Mutating a minibinder against an MPN domain

A lone cysteine sits on a strand of this target, an MPN domain-containing protein from Gammaproteobacteria. Around it, hydrophobic strand residues and more polar loops form the site for a 64-residue minibinder, which makes contact through two helices. The structures and binding outcomes below all come from computer models, and none has been measured.

Target sequence: MQHALANRQHETFAVLYLNNQHAILDMEELFQGTIDAASVYPREVVRHVLNKGAAAVILCHNHPSGSTQASQADIQITRRLQSALELIDVRVLDHLIVAGSHVVSFTEQGLM

Starting binder: MSDVKELIKFIREAVEILSERAGGSEDSQYRAFQILIRILKILARMPPPSAEFYDALIERLLRQ

Predicted structure:
């Protein structure tokens, strides 16, 4: 029952890995469930970034409900990941929220 | 324009098509997002595509 309720929310956090020319290297789902500052570990993201040889990333997650609002948790995890990845010279280029038929860009909204 | 802006434009177009075809349930929207992830993984394995290629890829995956 618990996993069925979590699956009904179906928020997924994924990372799009890019090289220095911003070509796609891979995309991976890293976490399912409600995103907050404690649910996505910068250490794990850093490890995957290094394994892919990425120079940049685009963060991506969905709101299956269709909500286009970036939460404070979304903003906080983005800042944490930016800080961690900057230490290894990897840029977070944007964070995209996929909400229904809409995509919300953090850079377009001034959130990063 | 940068390649990042073209990539984001492609993502927006793909999301529109996938979400509209998936229906309104949260489970359907989750599945649409999983297809988007698969599309992007396929693009990672291919040479930089033309606009015609993006259109053809979306159409092919939607038939599956």
């Amino acid at each position: 029952m618990q996993h069925a309720l979590a699956n009904r929310q179906h928020e997924t956090f994924a990372v799009l890995y890019l090289n220095n020319q911003h070509a796609i290297l891979d995309m991976e789902e890293l976490f399912q469930g409600t995103i907050d500052a404690a649910s996505v570990y910068p250490r794990e993201v850093v490890r995957h970034v290094l394994n892919k040889g990425a120079a940049a990333v685009i963060l991506c997650h969905n709101h299956p409900s269709g909500s286009t609002q970036a939460s404070q948790a979304d903003i906080q995890i983005t800042r944490r990941l930016q800080s961690a990845l900057e230490l290894i010279d990897v840029r977070v280029l944007d964070h995209l929220i996929v909400a229904g038929s809409h995509v919300v860009s953090f850079t377009e909204q001034g959130l990063m | 324009m940068s390649d990042v802006k073209e990539l984001i434009k492609f993502i927006r177009e793909a999301v529109e098509i996938l979400s509209e075809r998936a229906g309104g349930s949260e489970d359907s929207q989750y599945r649409a997002f999983q297809i988007l992830i698969r599309i992007l993984k396929i693009l990672a394995r291919m040479p930089p595509p033309s606009a015609e290629f993006y259109d053809a890829l979306i159409e092919r995956l939607l038939r599956q």

Every mutation is in the binder, and each mutant is compared with the current lead, the best design up to that point.

1. What does P49Q do in the loop after helix 2? Predicted binding is stronger, and the mutant becomes the current lead. Neither proline nor glutamine holds a steady contact with the target here, so the contacts leave the gain unexplained, though later models place Gln49 against the target's Ile24.

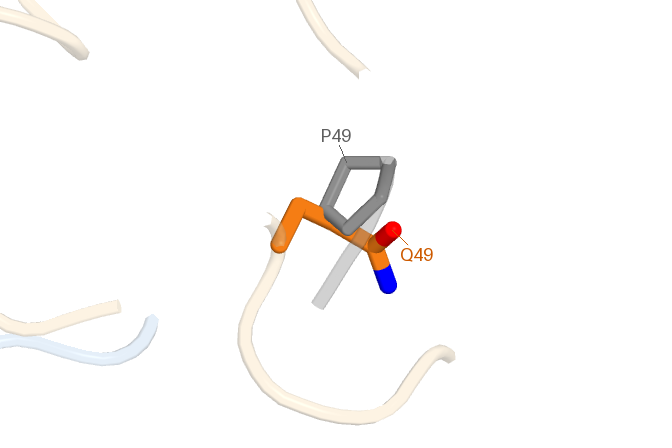
P49Q, with no target residue near enough to draw; close-ups show the old side chain in gray, the new in orange and target residues in blue. Throughout, dashed lines are the polar contacts of just the one model drawn; the discussion ignores those that don't recur across predictions.

2. How do L40Q in helix 2 and P48F in the loop fare together? Predicted binding is much weaker. Leu40 rests on the target's Met27 in the lead, while Pro48 only grazes its Ala23. The mutant cannot be placed reliably, so a polar amide spoiling the methionine contact is only a plausible explanation.

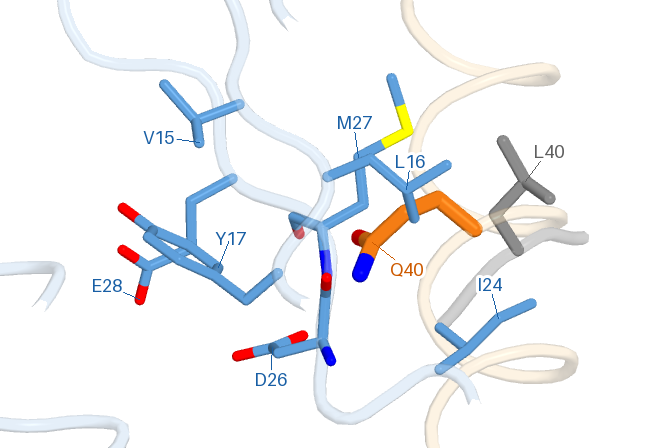
L40Q superimposed on the lead's pose, near target Leu16, Ile24 and Met27.

3. What about E26D, I37Y and L40N in helix 2, with P48E? The model predicts far weaker binding and finds no dependable arrangement. Ile37 and Leu40 normally share the target's Met27, which may suit neither a bulky tyrosine nor a polar asparagine. The mutations at binder positions 26 and 48 could also contribute.

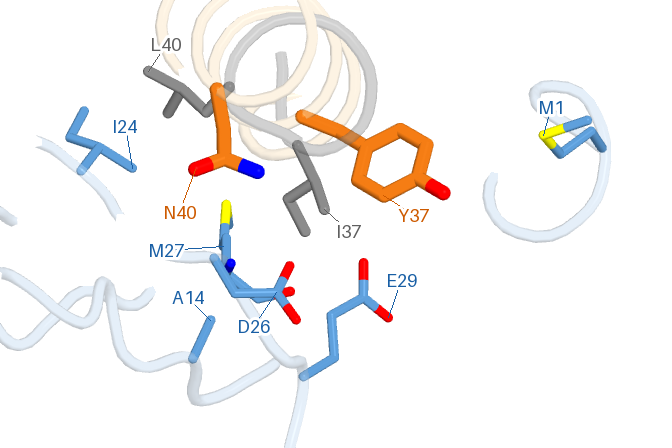
L40N and I37Y beside target Ala14, Ile24 and Met27.

4. What comes of D3P and E16V in helix 1, plus Y30S and Q34K in helix 2? Predicted binding strengthens, and all four carry forward. Lys34 replaces glutamine's hydrogen bond to the target's Glu29 with a salt bridge and also lies against Thr12. Ser30 gives up tyrosine's Thr12 contact but hydrogen-bonds to the target's His10 backbone. Pro3 and Val16 make only glancing contact. The charge pairing is an attractive explanation, but no mutant isolates it.

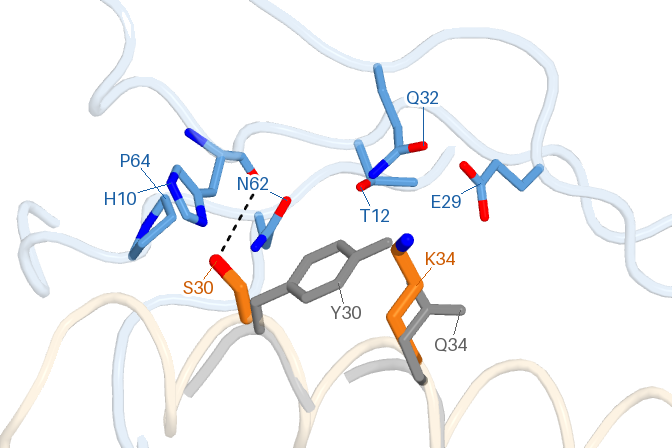
Y30S and Q34K with target His10, Thr12, Glu29 and Gln32.

5. Where do R12F, V15Q and S19K in helix 1, along with D27N, take the design? To much weaker predicted binding, with no trustworthy pose. In the lead, Arg12 pairs with the target's Glu108 and hydrogen-bonds to its Val103 backbone, Val15 covers Val98 and Val103, and Ser19 bonds to the backbone of Gly100 and Ser101. Changing all three may unseat the helix, although the binder's Asp27, which bonds to target His10, changes too.

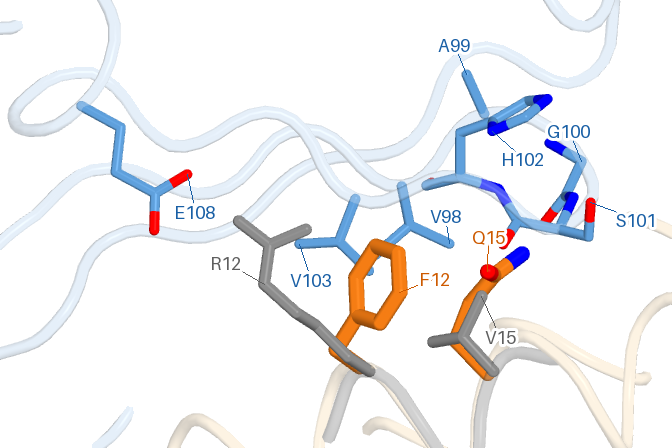
R12F and V15Q overlaid on the lead's pose, near target Val98, Val103 and Glu108.

6. What happens with D27E and L43A, both in helix 2? This mutant takes over as the current lead, with stronger predicted binding. The binder's longer Glu27 leans on the target's Gln9, where aspartate hydrogen-bonded to His10. Ala43 retains just a trace of leucine's contact with target Ile24. A large side chain seems unnecessary there, but the credit cannot be divided.

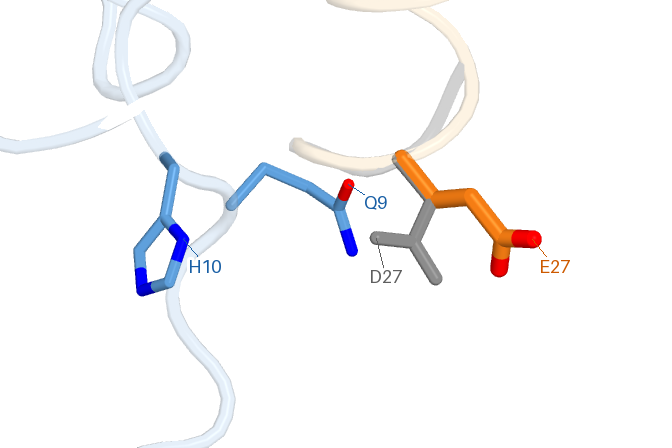
D27E next to target Gln9 and His10.

7. What is the effect of V15E alone, in helix 1? Binding is predicted to be far weaker. Glutamate still lies on the target's Val98 and Val103 but leaves Ser101, and the binder's Ser19 loses its hydrogen bond to target Gly100. The likely cost is pressing a carboxylate, which prefers water, against hydrophobic side chains.

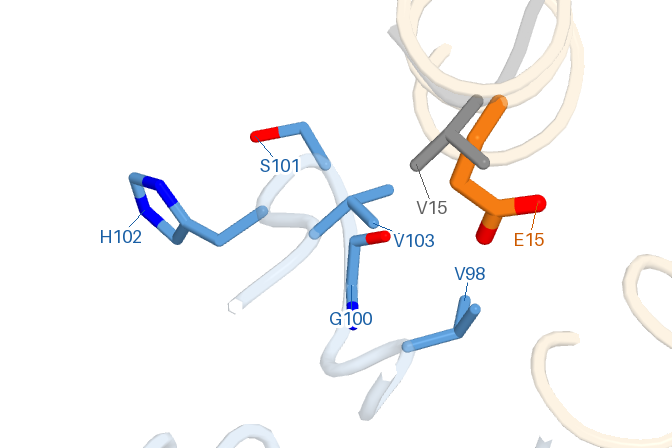
V15E among target Val98, Gly100, Ser101 and Val103.

8. How does helix 2 respond to E26D, E27D, F33L and L40F? Predicted binding weakens sharply. Both shortened acidic residues lose steady contact with the target. Leu33 keeps the target's Thr12, His61 and Asn62 but misses Cys60 and Val98, which the phenyl ring reached. Phe40 adds target Leu16 and Ile24 to its Met27 contact, yet the combination still falls short. An underfilled site around position 33 is one possible cause.

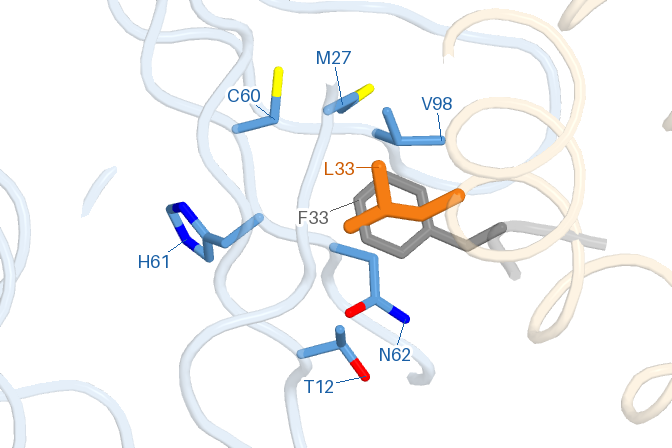
F33L with target Thr12, Cys60, His61, Asn62 and Val98.

9. Does A43N, late in helix 2, make a difference? Predicted binding is about the same, so Ala43 stays. Asparagine, like alanine, only brushes the target's Ile24. Some contacts shift elsewhere, but this position appears peripheral enough to accept a polar group.

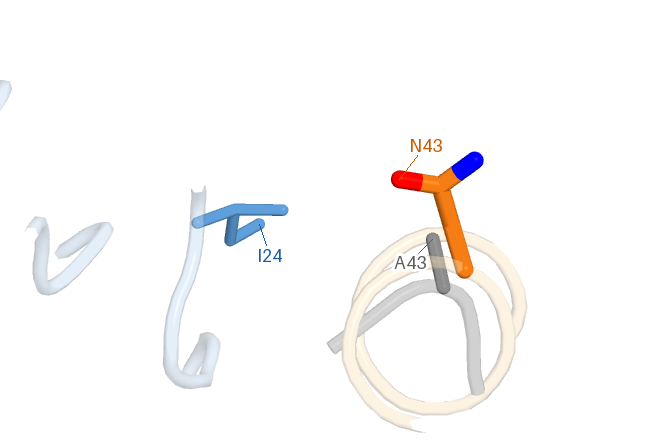
A43N beside target Ile24.

10. What if V4F and V15I in helix 1 join Q29H and F33Y in helix 2? Computed binding is much weaker, and the mutant's placement is uncertain. Val4 normally sits against the target's His22 and Leu93, while Gln29 hardly meets the target. Positions 4, 15 and 33 all grow, so crowding is possible, as is a poorly accommodated tyrosine hydroxyl.

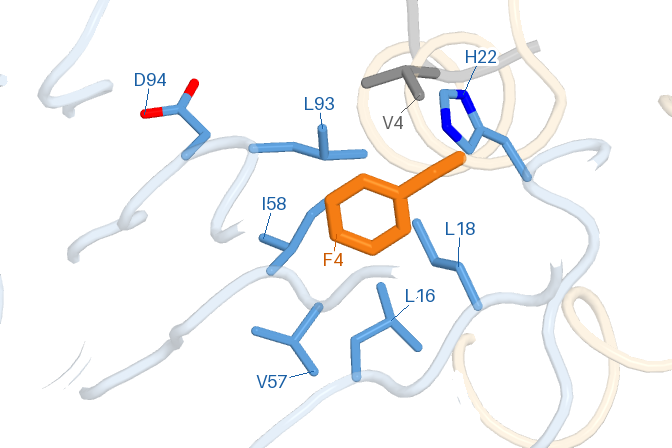
V4F superimposed on the lead's pose, near target Leu18, His22 and Leu93.

11. How about Q29E by itself, in helix 2? The prediction for binding hardly moves, and the current lead keeps Gln29. Either side chain merely skims the target's Pro64 and Gly100, so the new charge can probably stay in water.

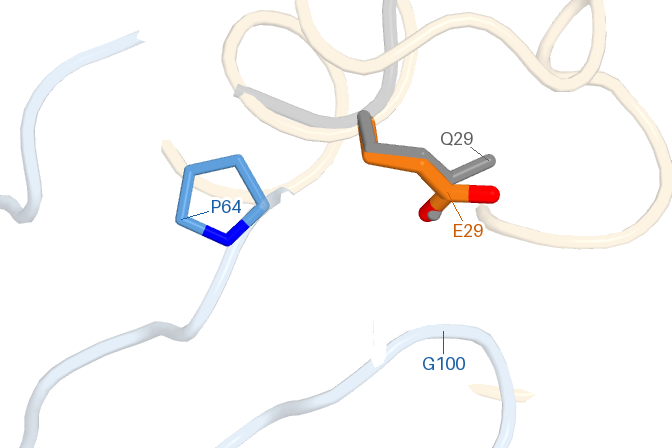
Q29E near target Pro64 and Gly100.

12. What follows when E27D and Q49P restore two starting residues? Far weaker predicted binding. The binder's Asp27 no longer reaches the target's Gln9. Pro49 loses glutamine's contact with target Ile24, including a backbone hydrogen bond that proline cannot donate. Proline's rigidity may also affect the loop, but the two reversions are not tested separately here.

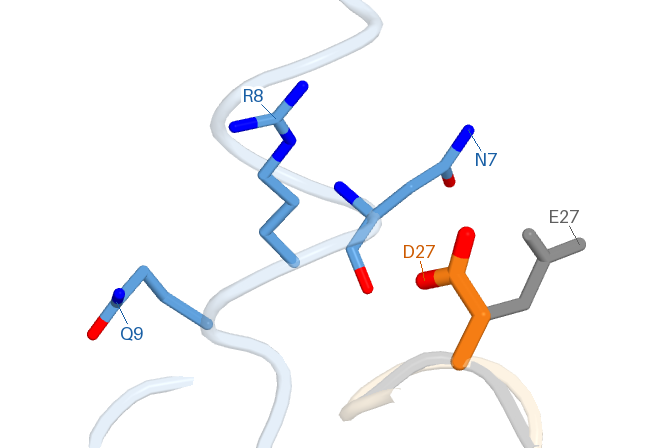
E27D alongside target Asn7, Arg8 and Gln9.

13. What do S19N in helix 1 and F33G, K34Q and A44L in helix 2 add up to? Predicted binding becomes much weaker, and no convincing complex emerges. Glycine removes the ring that spans target Cys60 and Val98, and glutamine cannot form a salt bridge with target Glu29. Leucine may crowd the target's Ile24 and Leu25, where Ala44 nestles, and asparagine may disturb Ser19's hydrogen bonds. Any of these could matter.

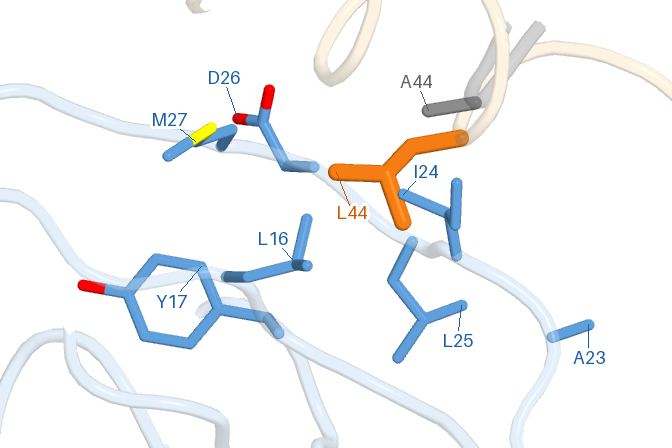
A44L overlaid on the lead's pose, near target Ile24, Leu25 and Asp26.

14. And L7F and R12E in helix 1, with E26D and A44K in helix 2? The mutant is expected to bind far more weakly. Glu12 loses arginine's hydrogen bond to the target's Val103 and its salt bridge to Glu108, which a like charge could repel. The binder's Asp26 loses the salt bridge to target Arg8. Phe7 keeps leucine's partners and Lys44 gains a hydrogen bond to the target's Leu25 backbone, so the charge reversal is a reasonable, unproven suspect.

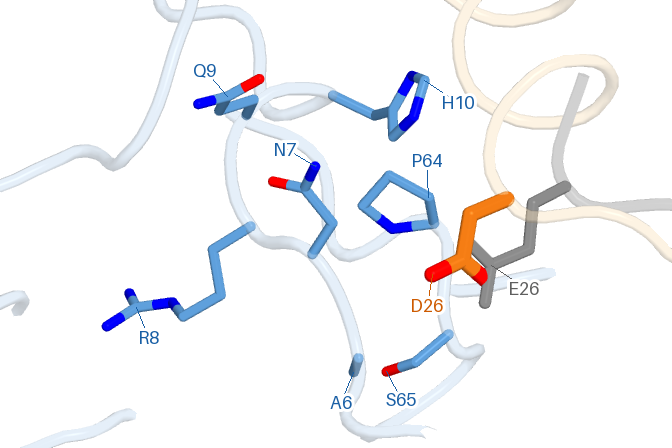
E26D with target Arg8, Gln9, His10 and Pro64.

15. What does E26D do when paired only with L7I? Predicted binding is essentially unchanged, and neither is adopted. The binder's Asp26 gives up target Arg8 and Ser65 but still hydrogen-bonds to Gln9. Ile7 keeps target Ile24 and loses Leu16. This suggests that E26D alone does not explain the large drops in mutants 3, 8 and 14.

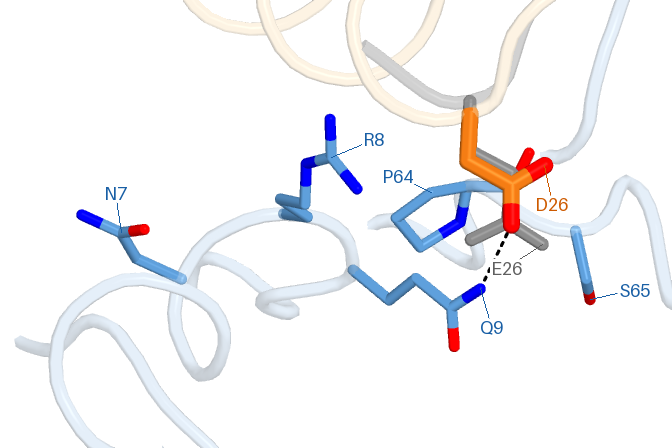
E26D near target Arg8, Gln9, Pro64 and Ser65.

16. How do L7V in helix 1 and Q49M in the loop compare? They leave predicted binding level with the current lead, which stands. Val7 holds the target's Ile24 without reaching Leu16, and Met49 has no steady contact. Gln49's hydrogen bond therefore looks dispensable, pointing to proline itself or to E27D in mutant 12.

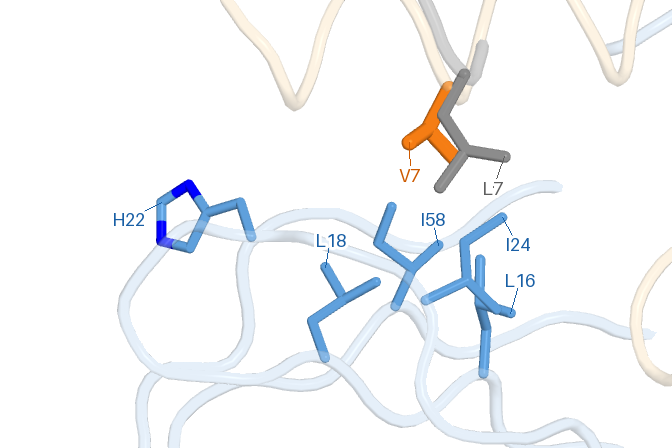
L7V among target Leu16, Leu18, His22 and Ile24.

17. What is the result of L7Y in helix 1 with F33Q in helix 2? Modelled binding is much weaker, with the binder's position left in doubt. Glutamine swaps Phe33's broad hydrophobic ring for a flexible amide, probably a poor match for target Cys60 and Val98. Tyrosine may also fit badly against the target's Leu16 and Ile24.

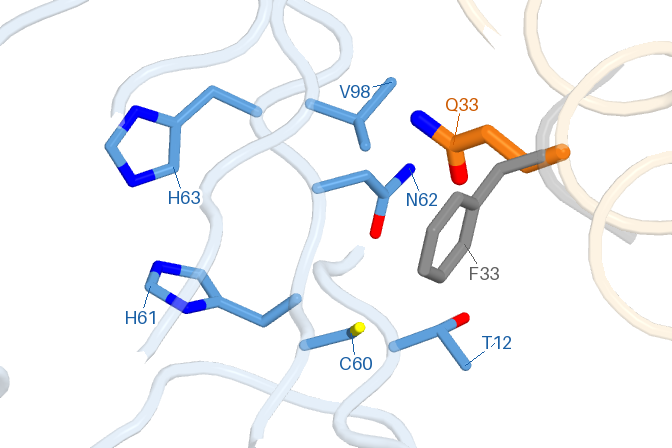
F33Q superimposed on the lead's pose, near target Cys60, His61, Asn62 and Val98.

18. Does S30R in helix 2 change anything? There is little difference in predicted binding, and Ser30 remains. Serine touches the target's Gln9 in the current lead, whereas arginine lies against His10 and hydrogen-bonds to it. This polar loop seems to accept either partner.

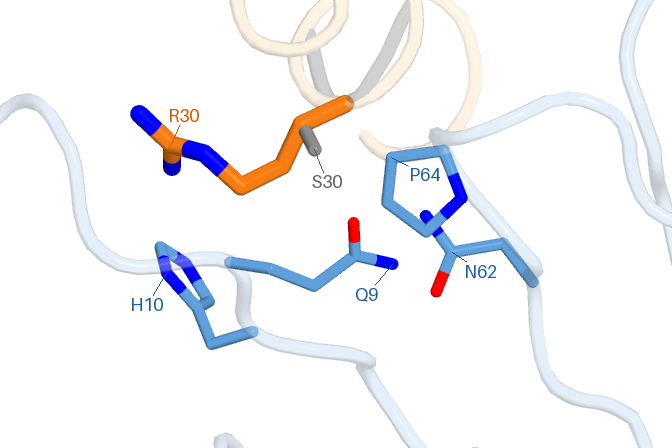
S30R beside target Gln9, His10, Asn62 and Pro64.

19. What happens when R12M, E26L, Q29Y and Q49I are spread across both helices and the loop? Predicted binding is far weaker, and the model cannot settle on a pose. Methionine and leucine cannot reproduce the salt bridges to the target's Glu108 and Arg8, nor isoleucine the side-chain hydrogen bond to its Ile24. Since earlier mutants tolerate losing the latter two, Arg12 is a likelier factor, though bulky Tyr29 could also interfere.

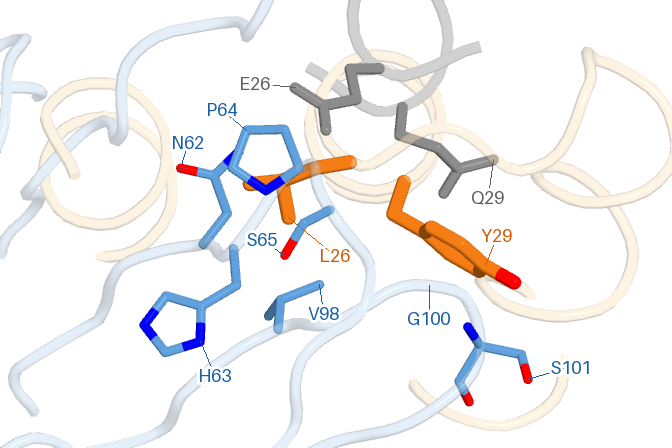
E26L and Q29Y overlaid on the lead's pose, near target Pro64, Ser65 and Gly100.

The best design is mutant 6, which carries D3P, E16V, D27E, Y30S, Q34K, L43A and P49Q. Its interface is confidently modelled, and its predicted binding is much stronger than the starting binder's.

Final binder: MSPVKELIKFIREAVVILSERAGGSEESQSRAFKILIRILKIAARMPPQSAEFYDALIERLLRQ

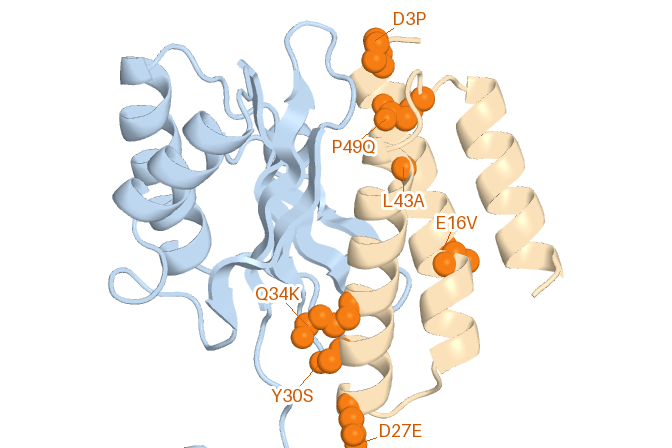
The final complex, with the target in pale blue, the binder in pale orange and side chains that differ from the start as orange spheres.

On helix 1, the predictions favor a compact hydrophobic residue at position 15 against the target's Val98 and Val103. They also favor Arg12 facing target Glu108 and a small hydrogen-bonding Ser19 by Gly100 and Ser101. On helix 2, they favor Phe33 over target Cys60 and Val98, hydrophobic Ile37 and Leu40 on Met27, and a small Ala44. Lys34 and Lys41 answer the target's acidic Glu29 and Asp26, and the binder's Glu27 reaches Gln9. Of these preferences, only position 15 is tested by a single mutation; the others are inferred from contacts and combined changes.

Binder positions 29, 30 and 43 accept other polar residues, and position 7 accepts other aliphatic ones. The predictions argue against an acid at 15 and proline at 49 and, more tentatively, against polar residues at 40, losing the positive charge at 12, or replacing the phenylalanine at 33.